# Antibody variants against bacterial methionine synthase

The target was bacterial methionine synthase, possibly a single domain of it.

Target sequence: MKPVGKVIIGTVKGDLHDIGKNLVAMMLQGNGFEVVDLGVDVAPEKFIDSVKETGATVIALSALLTTTMPGMKQTIDALQAAGVRDNVKVMIGGAPVTQKFSDEIGADGYAPDAASAVDLAKVLVGIAA

Starting antibody Fv: VH: QVQLQESGPGLVKPSETLSLTCTVSGFSVSSYAVHWVRQAPGKGLEWLGVIAYRGLSAYNTPFTSRLTISVDTSKNQFSLKLSSVTAADTAVYYCARRGEGGFEHWGQGTLVTVSS VL: EIVLTQSPDFQSVTPKEKVTITCRASQSVDSSLHWYQQKPDQSPKLLIKHASTLVSGIPSRFSGSGSGTDFTLTINSLEAEDAATYYCQQNLMYPVTFGQGTKLEIK

Backbone model:
Amino acid sequence: MKPVGKVIIGTVKGDLHDIGKNLVAMMLQGNGFEVVDLGVDVAPEKFIDSVKETGATVIALSALLTTTMPGMKQTIDALQAAGVRDNVKVMIGGAPVTQKFSDEIGADGYAPDAASAVDLAKVLVGIAA
Amino acid sequence: QVQLQESGPGLVKPSETLSLTCTVSGFSVSSYAVHWVRQAPGKGLEWLGVIAYRGLSAYNTPFTSRLTISVDTSKNQFSLKLSSVTAADTAVYYCARRGEGGFEHWGQGTLVTVSS
Amino acid sequence: EIVLTQSPDFQSVTPKEKVTITCRASQSVDSSLHWYQQKPDQSPKLLIKHASTLVSGIPSRFSGSGSGTDFTLTINSLEAEDAATYYCQQNLMYPVTFGQGTKLEIK
């Protein structure tokens, strides 16, 4: 069975929360996605390396602390600096994350829960293809 | 308590544009995806498309040239425009939101008749 | 596009009987197959998600089974209120598609 798409998922640097991330990963897998789960406390460089190694077209970033939310922008900025930002769509989520923050940091999408993350990922994969 | 409600004109003339709104409550239109589905009288269900965060959308293939789905965050509404309608576009139009699997939330539907 | 074919198109049934409706997909949809009930002049109502998971609030006489290409909705001991049209739906891939429907009537 060919997957609907490939998503790299991880909780940003300095954040160790994984319950919400794991729920999103399971929902994506159950909806036909191949998921490359980088775990927690993930540095921007690891996201970049994973894009290059796997060819995934979607990155999902999680943060559960207001103090780690800036790691989402740092990851997007690092993707830009590495010349791979245009190869991927970046979606973000987590309890403190808002649509306003998503707009401010230039993410491609925001999902408030796991069901919404599935719809968003399917739309983003269609755009990336 | 998620609620969706479709509204629009009940009658549209052939060749004109069908315009509908889906007014929602219990969730933010800017954060959640909404799907549009229609059902011709006595017929089955037909998926039209989906709109997600910031207007990102995907349309069913037969409708790509005639259909526009949009969102107005200030009014907490989704909109559907279908151009160049014919009698074949007569249907009940639904907006819907998915849960973990299928569409858990549906509007009540609004009938649009295309007739001279 | 993934075509879903339901069987039968309609069935006249006696209360208390067991009813089986099938849905066949033109290609594998894994478990991304959902079942709806629709009564006249009403919106569809989700009964079963992910092929076999009963939605909260739906009577336990409803069940679903299958994966891949062949799926079954079962109503164990039919009630008069179950007279309706039933649809299967896949959302593994866009476009989302529905079966053509199965109408159940009470004898």

All structures and binding outcomes described here were computed, and none was measured in an experiment.

## CDR-L1 and CDR-L3 near target Asn31

The mutation L:S32N was favored by the calculation over the starting design (L: and H: mark the antibody's light and heavy chains, each numbered sequentially). In CDR-L1, L:Ser32 had only grazed target Gly30 and Asn31. Asparagine formed a hydrogen bond to the backbone of target Gly30 and rested against target Asn31, probably because its amide reaches farther than a serine hydroxyl. Nearby, L:Asp30 and L:Leu92 both gained contact with target Met1. This variant became the working design.

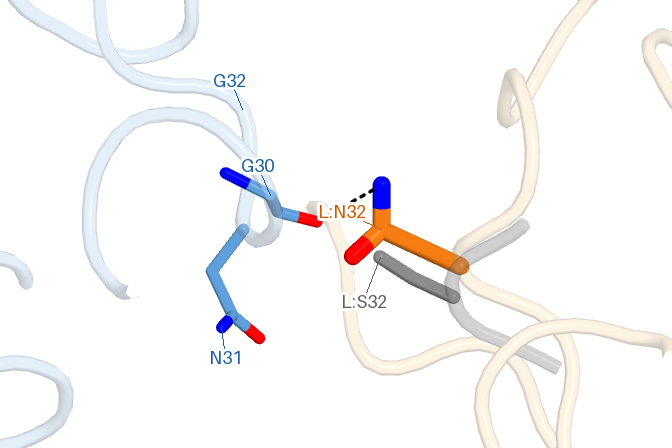
L:S32N beside target Gly30, Asn31 and Gly32, with the old side chain in gray, the new one in orange and target residues in blue. Throughout, dashed lines are the polar contacts of just the one model drawn; the text goes by what most predictions agree on, which may be fewer bonds.

With L:L92F, predicted binding was much weaker than for the working design. In CDR-L3, L:Leu92 had lain against target Met1 and Val4 while making a backbone hydrogen bond to target Lys122. Phenylalanine kept that bond but left the hydrophobic pair for target Gly30, Asn31 and Gly32. Some contacts appeared elsewhere, including one between L:Met93 and target Val4, but H:Tyr32 lost its hold on target Asp113 and Ser116. The ring may have fitted the leucine site poorly and shifted the antibody as a whole. Leucine was retained.

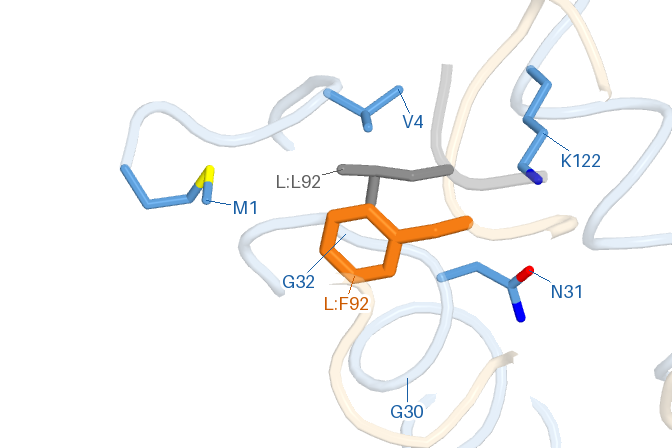
L:L92F with target Met1, Val4, Gly30, Asn31, Gly32 and Lys122.

L:L92Y, at the same position, was strongly disfavored by the calculation. Tyrosine also preserved the backbone bond to target Lys122 and gave up target Met1 and Val4, settling against target Asn31 and Gly32. H:Tyr32 again separated from target Asp113 and Ser116. The similar behavior of the two rings suggested that their shape was the difficulty, with or without a hydroxyl, and the mutation was dropped.

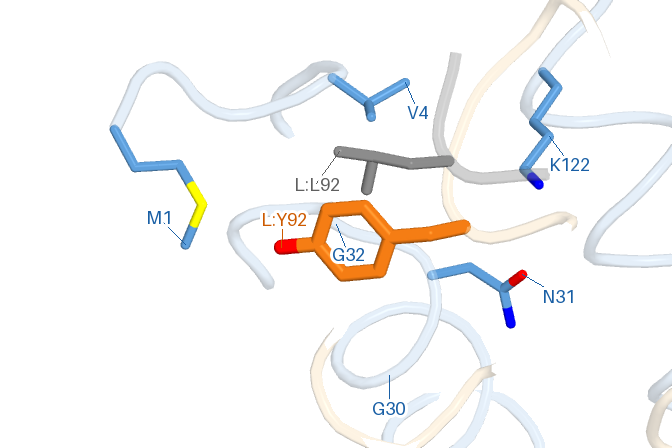
L:L92Y with target Met1, Val4, Gly30, Asn31, Gly32 and Lys122.

## Contacts around target Gln99 and Lys122

H:S30V left predicted binding essentially unchanged. In CDR-H1, H:Ser30 had made only marginal contact with target Gln99, and valine sat more fully against it. A small nonpolar contact with a polar side chain apparently offered little, so the working design kept serine.

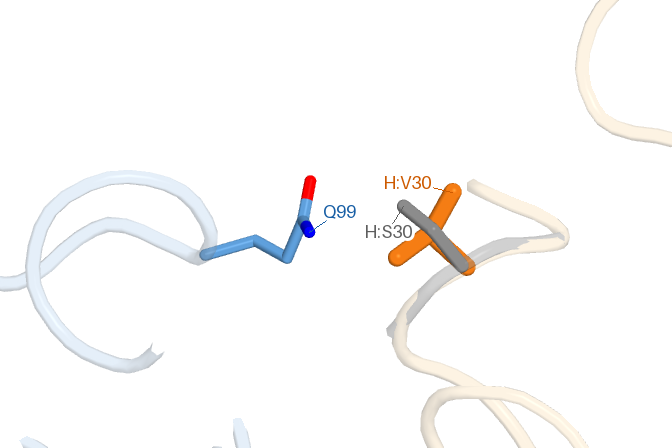
H:S30V next to target Gln99.

The L:N91H variant was predicted to bind more weakly. Both asparagine and histidine at this CDR-L3 position made a backbone hydrogen bond to target Lys122, so the contacts did not explain the difference. The larger imidazole may have been harder to accommodate within the loop. Asparagine stayed in place.

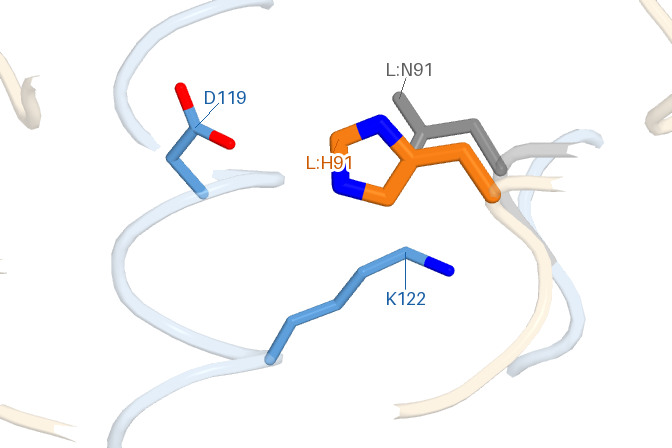
L:N91H with target Asp119 and Lys122.

L:Y94G was expected to hurt binding severely. The ring of L:Tyr94, also in CDR-L3, had leaned on target Lys122 and Val123, whereas the glycine variant could not be placed reliably on the target. An aromatic ring can cover both a valine and the aliphatic stem of a lysine. Glycine offers no such surface and may also have loosened the loop. The mutation was not carried forward.

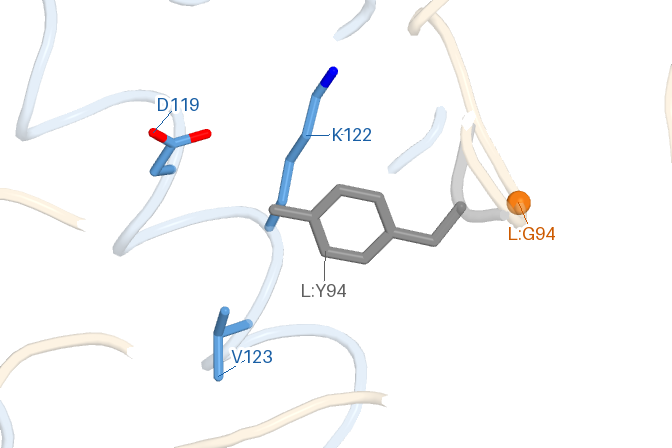
L:Y94G superimposed on the working design's pose, with target Asp119, Lys122 and Val123.

## The light chain at target Met1 and Lys122

The L:V29M variant was predicted to bind more tightly. Valine and methionine at this CDR-L1 position each only brushed target Met1, so direct contact did not account for the gain. The hydrogen bond to the backbone of target Gly30 did change hands, passing from L:Asn32 to L:His50 in CDR-L2. Methionine may therefore have acted indirectly, by adjusting how the light-chain loops sat. It joined L:S32N in the working design.

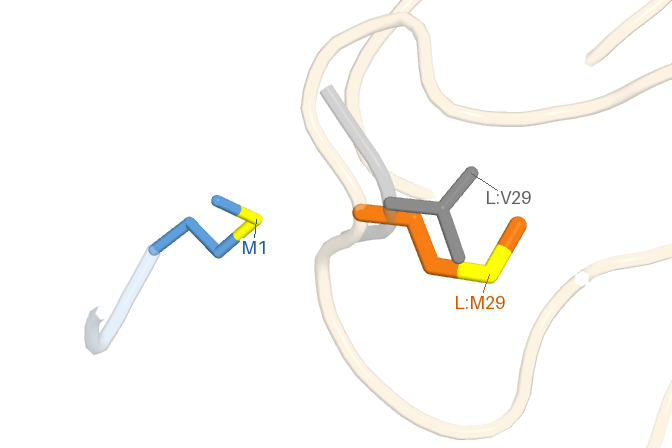
L:V29M next to target Met1.

For L:D30L, predicted binding was far weaker. L:Asp30, the next residue in CDR-L1, had rested against target Met1, and with leucine the calculation gave no dependable arrangement of the complex. Although leucine might seem a natural partner for methionine, the small, charged aspartate may have mattered for the shape or solvation of the loop. Aspartate was kept.

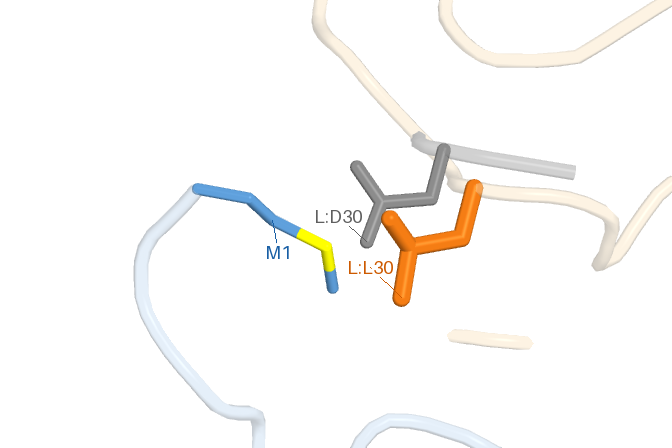
L:D30L next to target Met1.

L:N91E was heavily disfavored by the calculation. Glutamate maintained this position's backbone hydrogen bond to target Lys122, but the neighboring one from L:Leu92 disappeared. So did the backbone-mediated bonds between L:His50 and target Gly30 and between H:Glu100 and target Asn31. Placing an acid near the lysine produced no salt bridge. Together with the histidine result, this suggested that the position tolerated side chains larger than asparagine poorly, and the working design was left as it was.

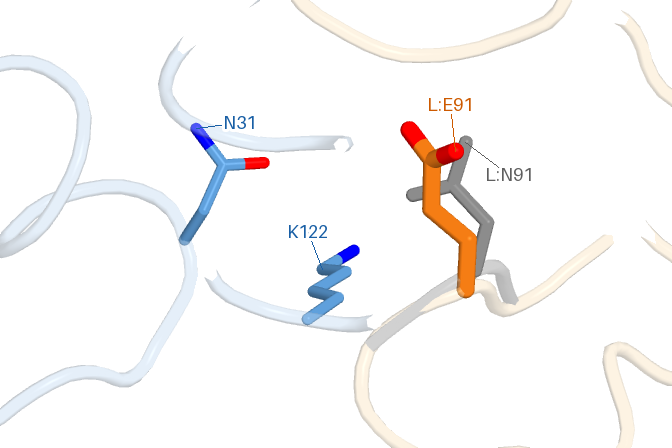
L:N91E with target Asn31 and Lys122.

## CDR-H2 and the patch at target Met1 and Val4

H:Y53S was expected to help binding. In CDR-H2, H:Tyr53 had spread across target Gln99, Asp108, Gly109 and Tyr110 and formed hydrogen bonds to target Ser102 and Asp103. Serine instead made a hydrogen bond to target Gln99 and touched target Leu120. Elsewhere, H:Arg97 gained a salt bridge to target Asp113. H:Tyr32 lost its hydrogen bond to that aspartate and its contact with target Ser116, and H:Arg54 lost its packing against target Asp103 while remaining paired with it by charge.

Removing the ring may have let the heavy chain settle into a position where the new interactions outweighed the lost ones. The mutation was added to the working design.

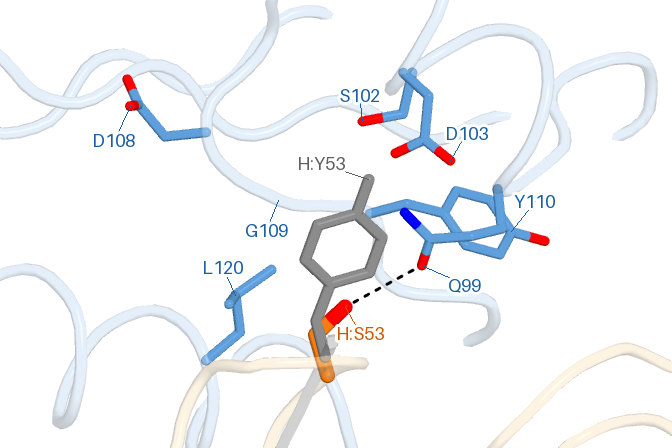
H:Y53S with target Gln99, Ser102, Asp103, Asp108, Gly109, Tyr110 and Leu120.

With L:L92I, predicted binding was weaker. Isoleucine kept leucine's contacts with target Met1 and Val4 and added one with target Asn31. However, the backbone hydrogen bond to target Lys122 was lost, as was the bond from L:His50 to target Gly30. Branching close to the main chain may have displaced the backbone. Leucine was retained, as the only residue tried here that combined the hydrophobic contacts with the bond to the lysine.

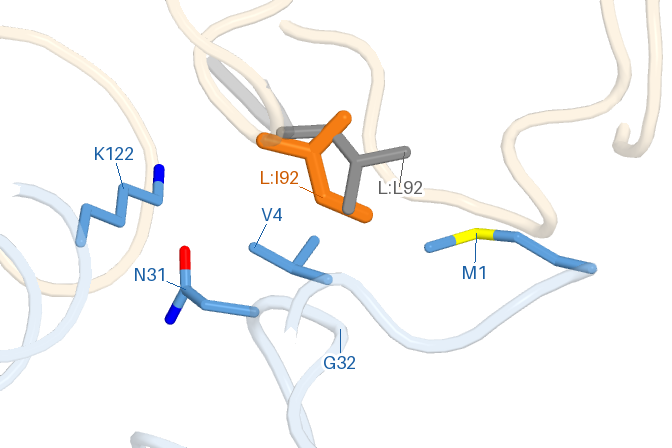
L:L92I with target Met1, Val4, Asn31, Gly32 and Lys122.

The H:V50Q variant was predicted to bind much more weakly. H:Val50 in CDR-H2 had only skimmed target Val123, yet glutamine left the antibody without a well-defined placement. Losing so light a contact seemed insufficient to explain this. A longer, polar side chain may instead have disturbed the packing that supported the binding loops. Valine remained.

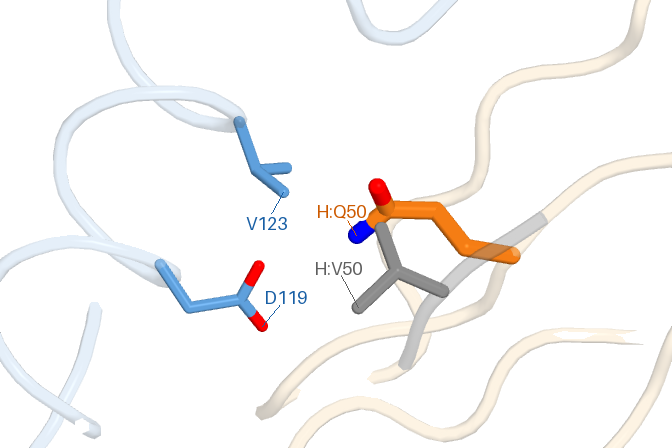
H:V50Q with target Asp119 and Val123.

L:D30W was disfavored by the calculation. Tryptophan lay against target Met1, as aspartate had, and the contacts gave no clear cause for the decline. Since leucine had also been disfavored, the position appeared to suit a compact polar or charged residue better than a hydrophobic one. The mutation was discarded.

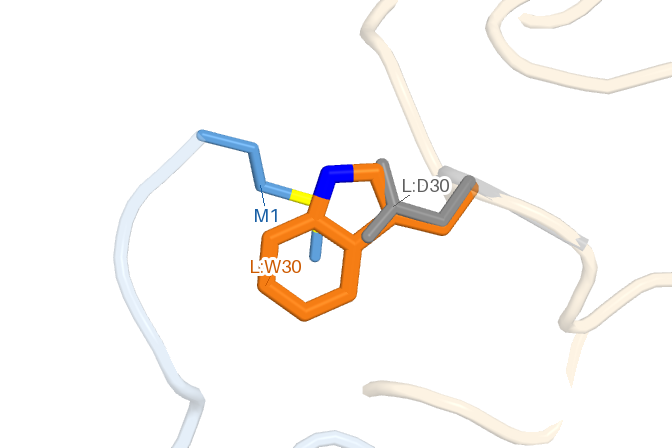
L:D30W next to target Met1.

L:M93W was expected neither to help nor to hurt. In CDR-L3, L:Met93 had made glancing contact with target Val4 and Lys122, and tryptophan pressed more fully on the valine. H:Ala33 gained a backbone hydrogen bond and packing with target Ser116, and H:Val50 met target Asp119. These additions brought no clear predicted benefit, so methionine was kept.

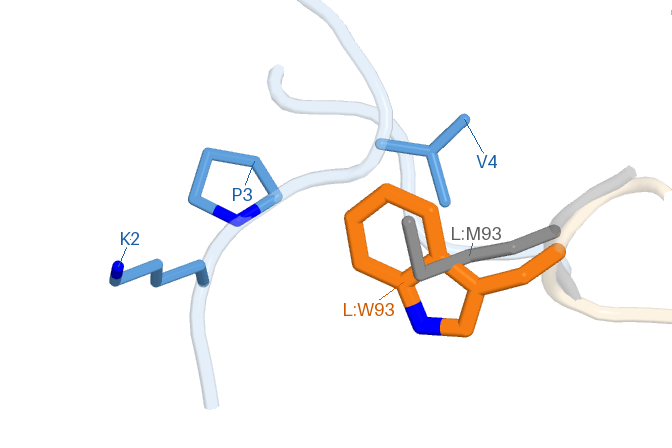
L:M93W with target Lys2, Pro3 and Val4.

## The interface as a whole

The best design carried L:S32N, L:V29M and H:Y53S. Its predicted binding was much stronger than that of the starting antibody, and its interface was modelled with confidence.

Final antibody Fv: VH: QVQLQESGPGLVKPSETLSLTCTVSGFSVSSYAVHWVRQAPGKGLEWLGVIASRGLSAYNTPFTSRLTISVDTSKNQFSLKLSSVTAADTAVYYCARRGEGGFEHWGQGTLVTVSS VL: EIVLTQSPDFQSVTPKEKVTITCRASQSMDSNLHWYQQKPDQSPKLLIKHASTLVSGIPSRFSGSGSGTDFTLTINSLEAEDAATYYCQQNLMYPVTFGQGTKLEIK

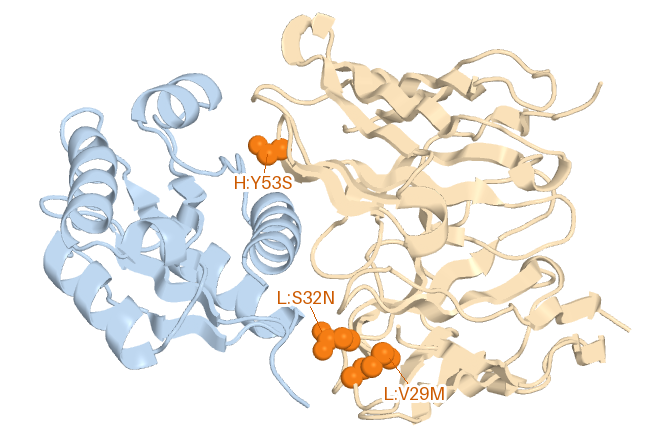
The final complex, with the target in pale blue, the antibody in pale orange and side chains that differ from the start as orange spheres.

The predictions favored a binder that surrounded target Asp119 and Lys122. The aspartate received a salt bridge from H:Arg98, hydrogen bonds from H:His35 and L:Tyr94, and packing from H:Ala33. The lysine was held by backbone hydrogen bonds with L:Asn91 and L:Leu92 and by contact with L:Tyr94. Farther out, H:Arg54 and H:Arg97 paired with target Asp103 and Asp113, respectively, and H:Ala52 and H:Leu56 met target Leu120 and Leu124. None of these heavy-chain residues was varied, so their roles rested on modelled contacts alone.

Among the varied positions, the calculation preferred a compact amide at L:91, leucine at L:92 against target Met1 and Val4, and the tyrosine ring at L:94. It also favored a small hydroxyl side chain at H:53, valine at H:50, and methionine, aspartate and asparagine at L:29, L:30 and L:32. It argued against aromatic or β-branched residues at L:92, larger residues at L:91, hydrophobic replacements at L:30, glycine at L:94 and glutamine at H:50. Extra packing at H:30 or L:93 made little difference, so the predictions favored side chains that fitted the surrounding polar network over those that simply added contact.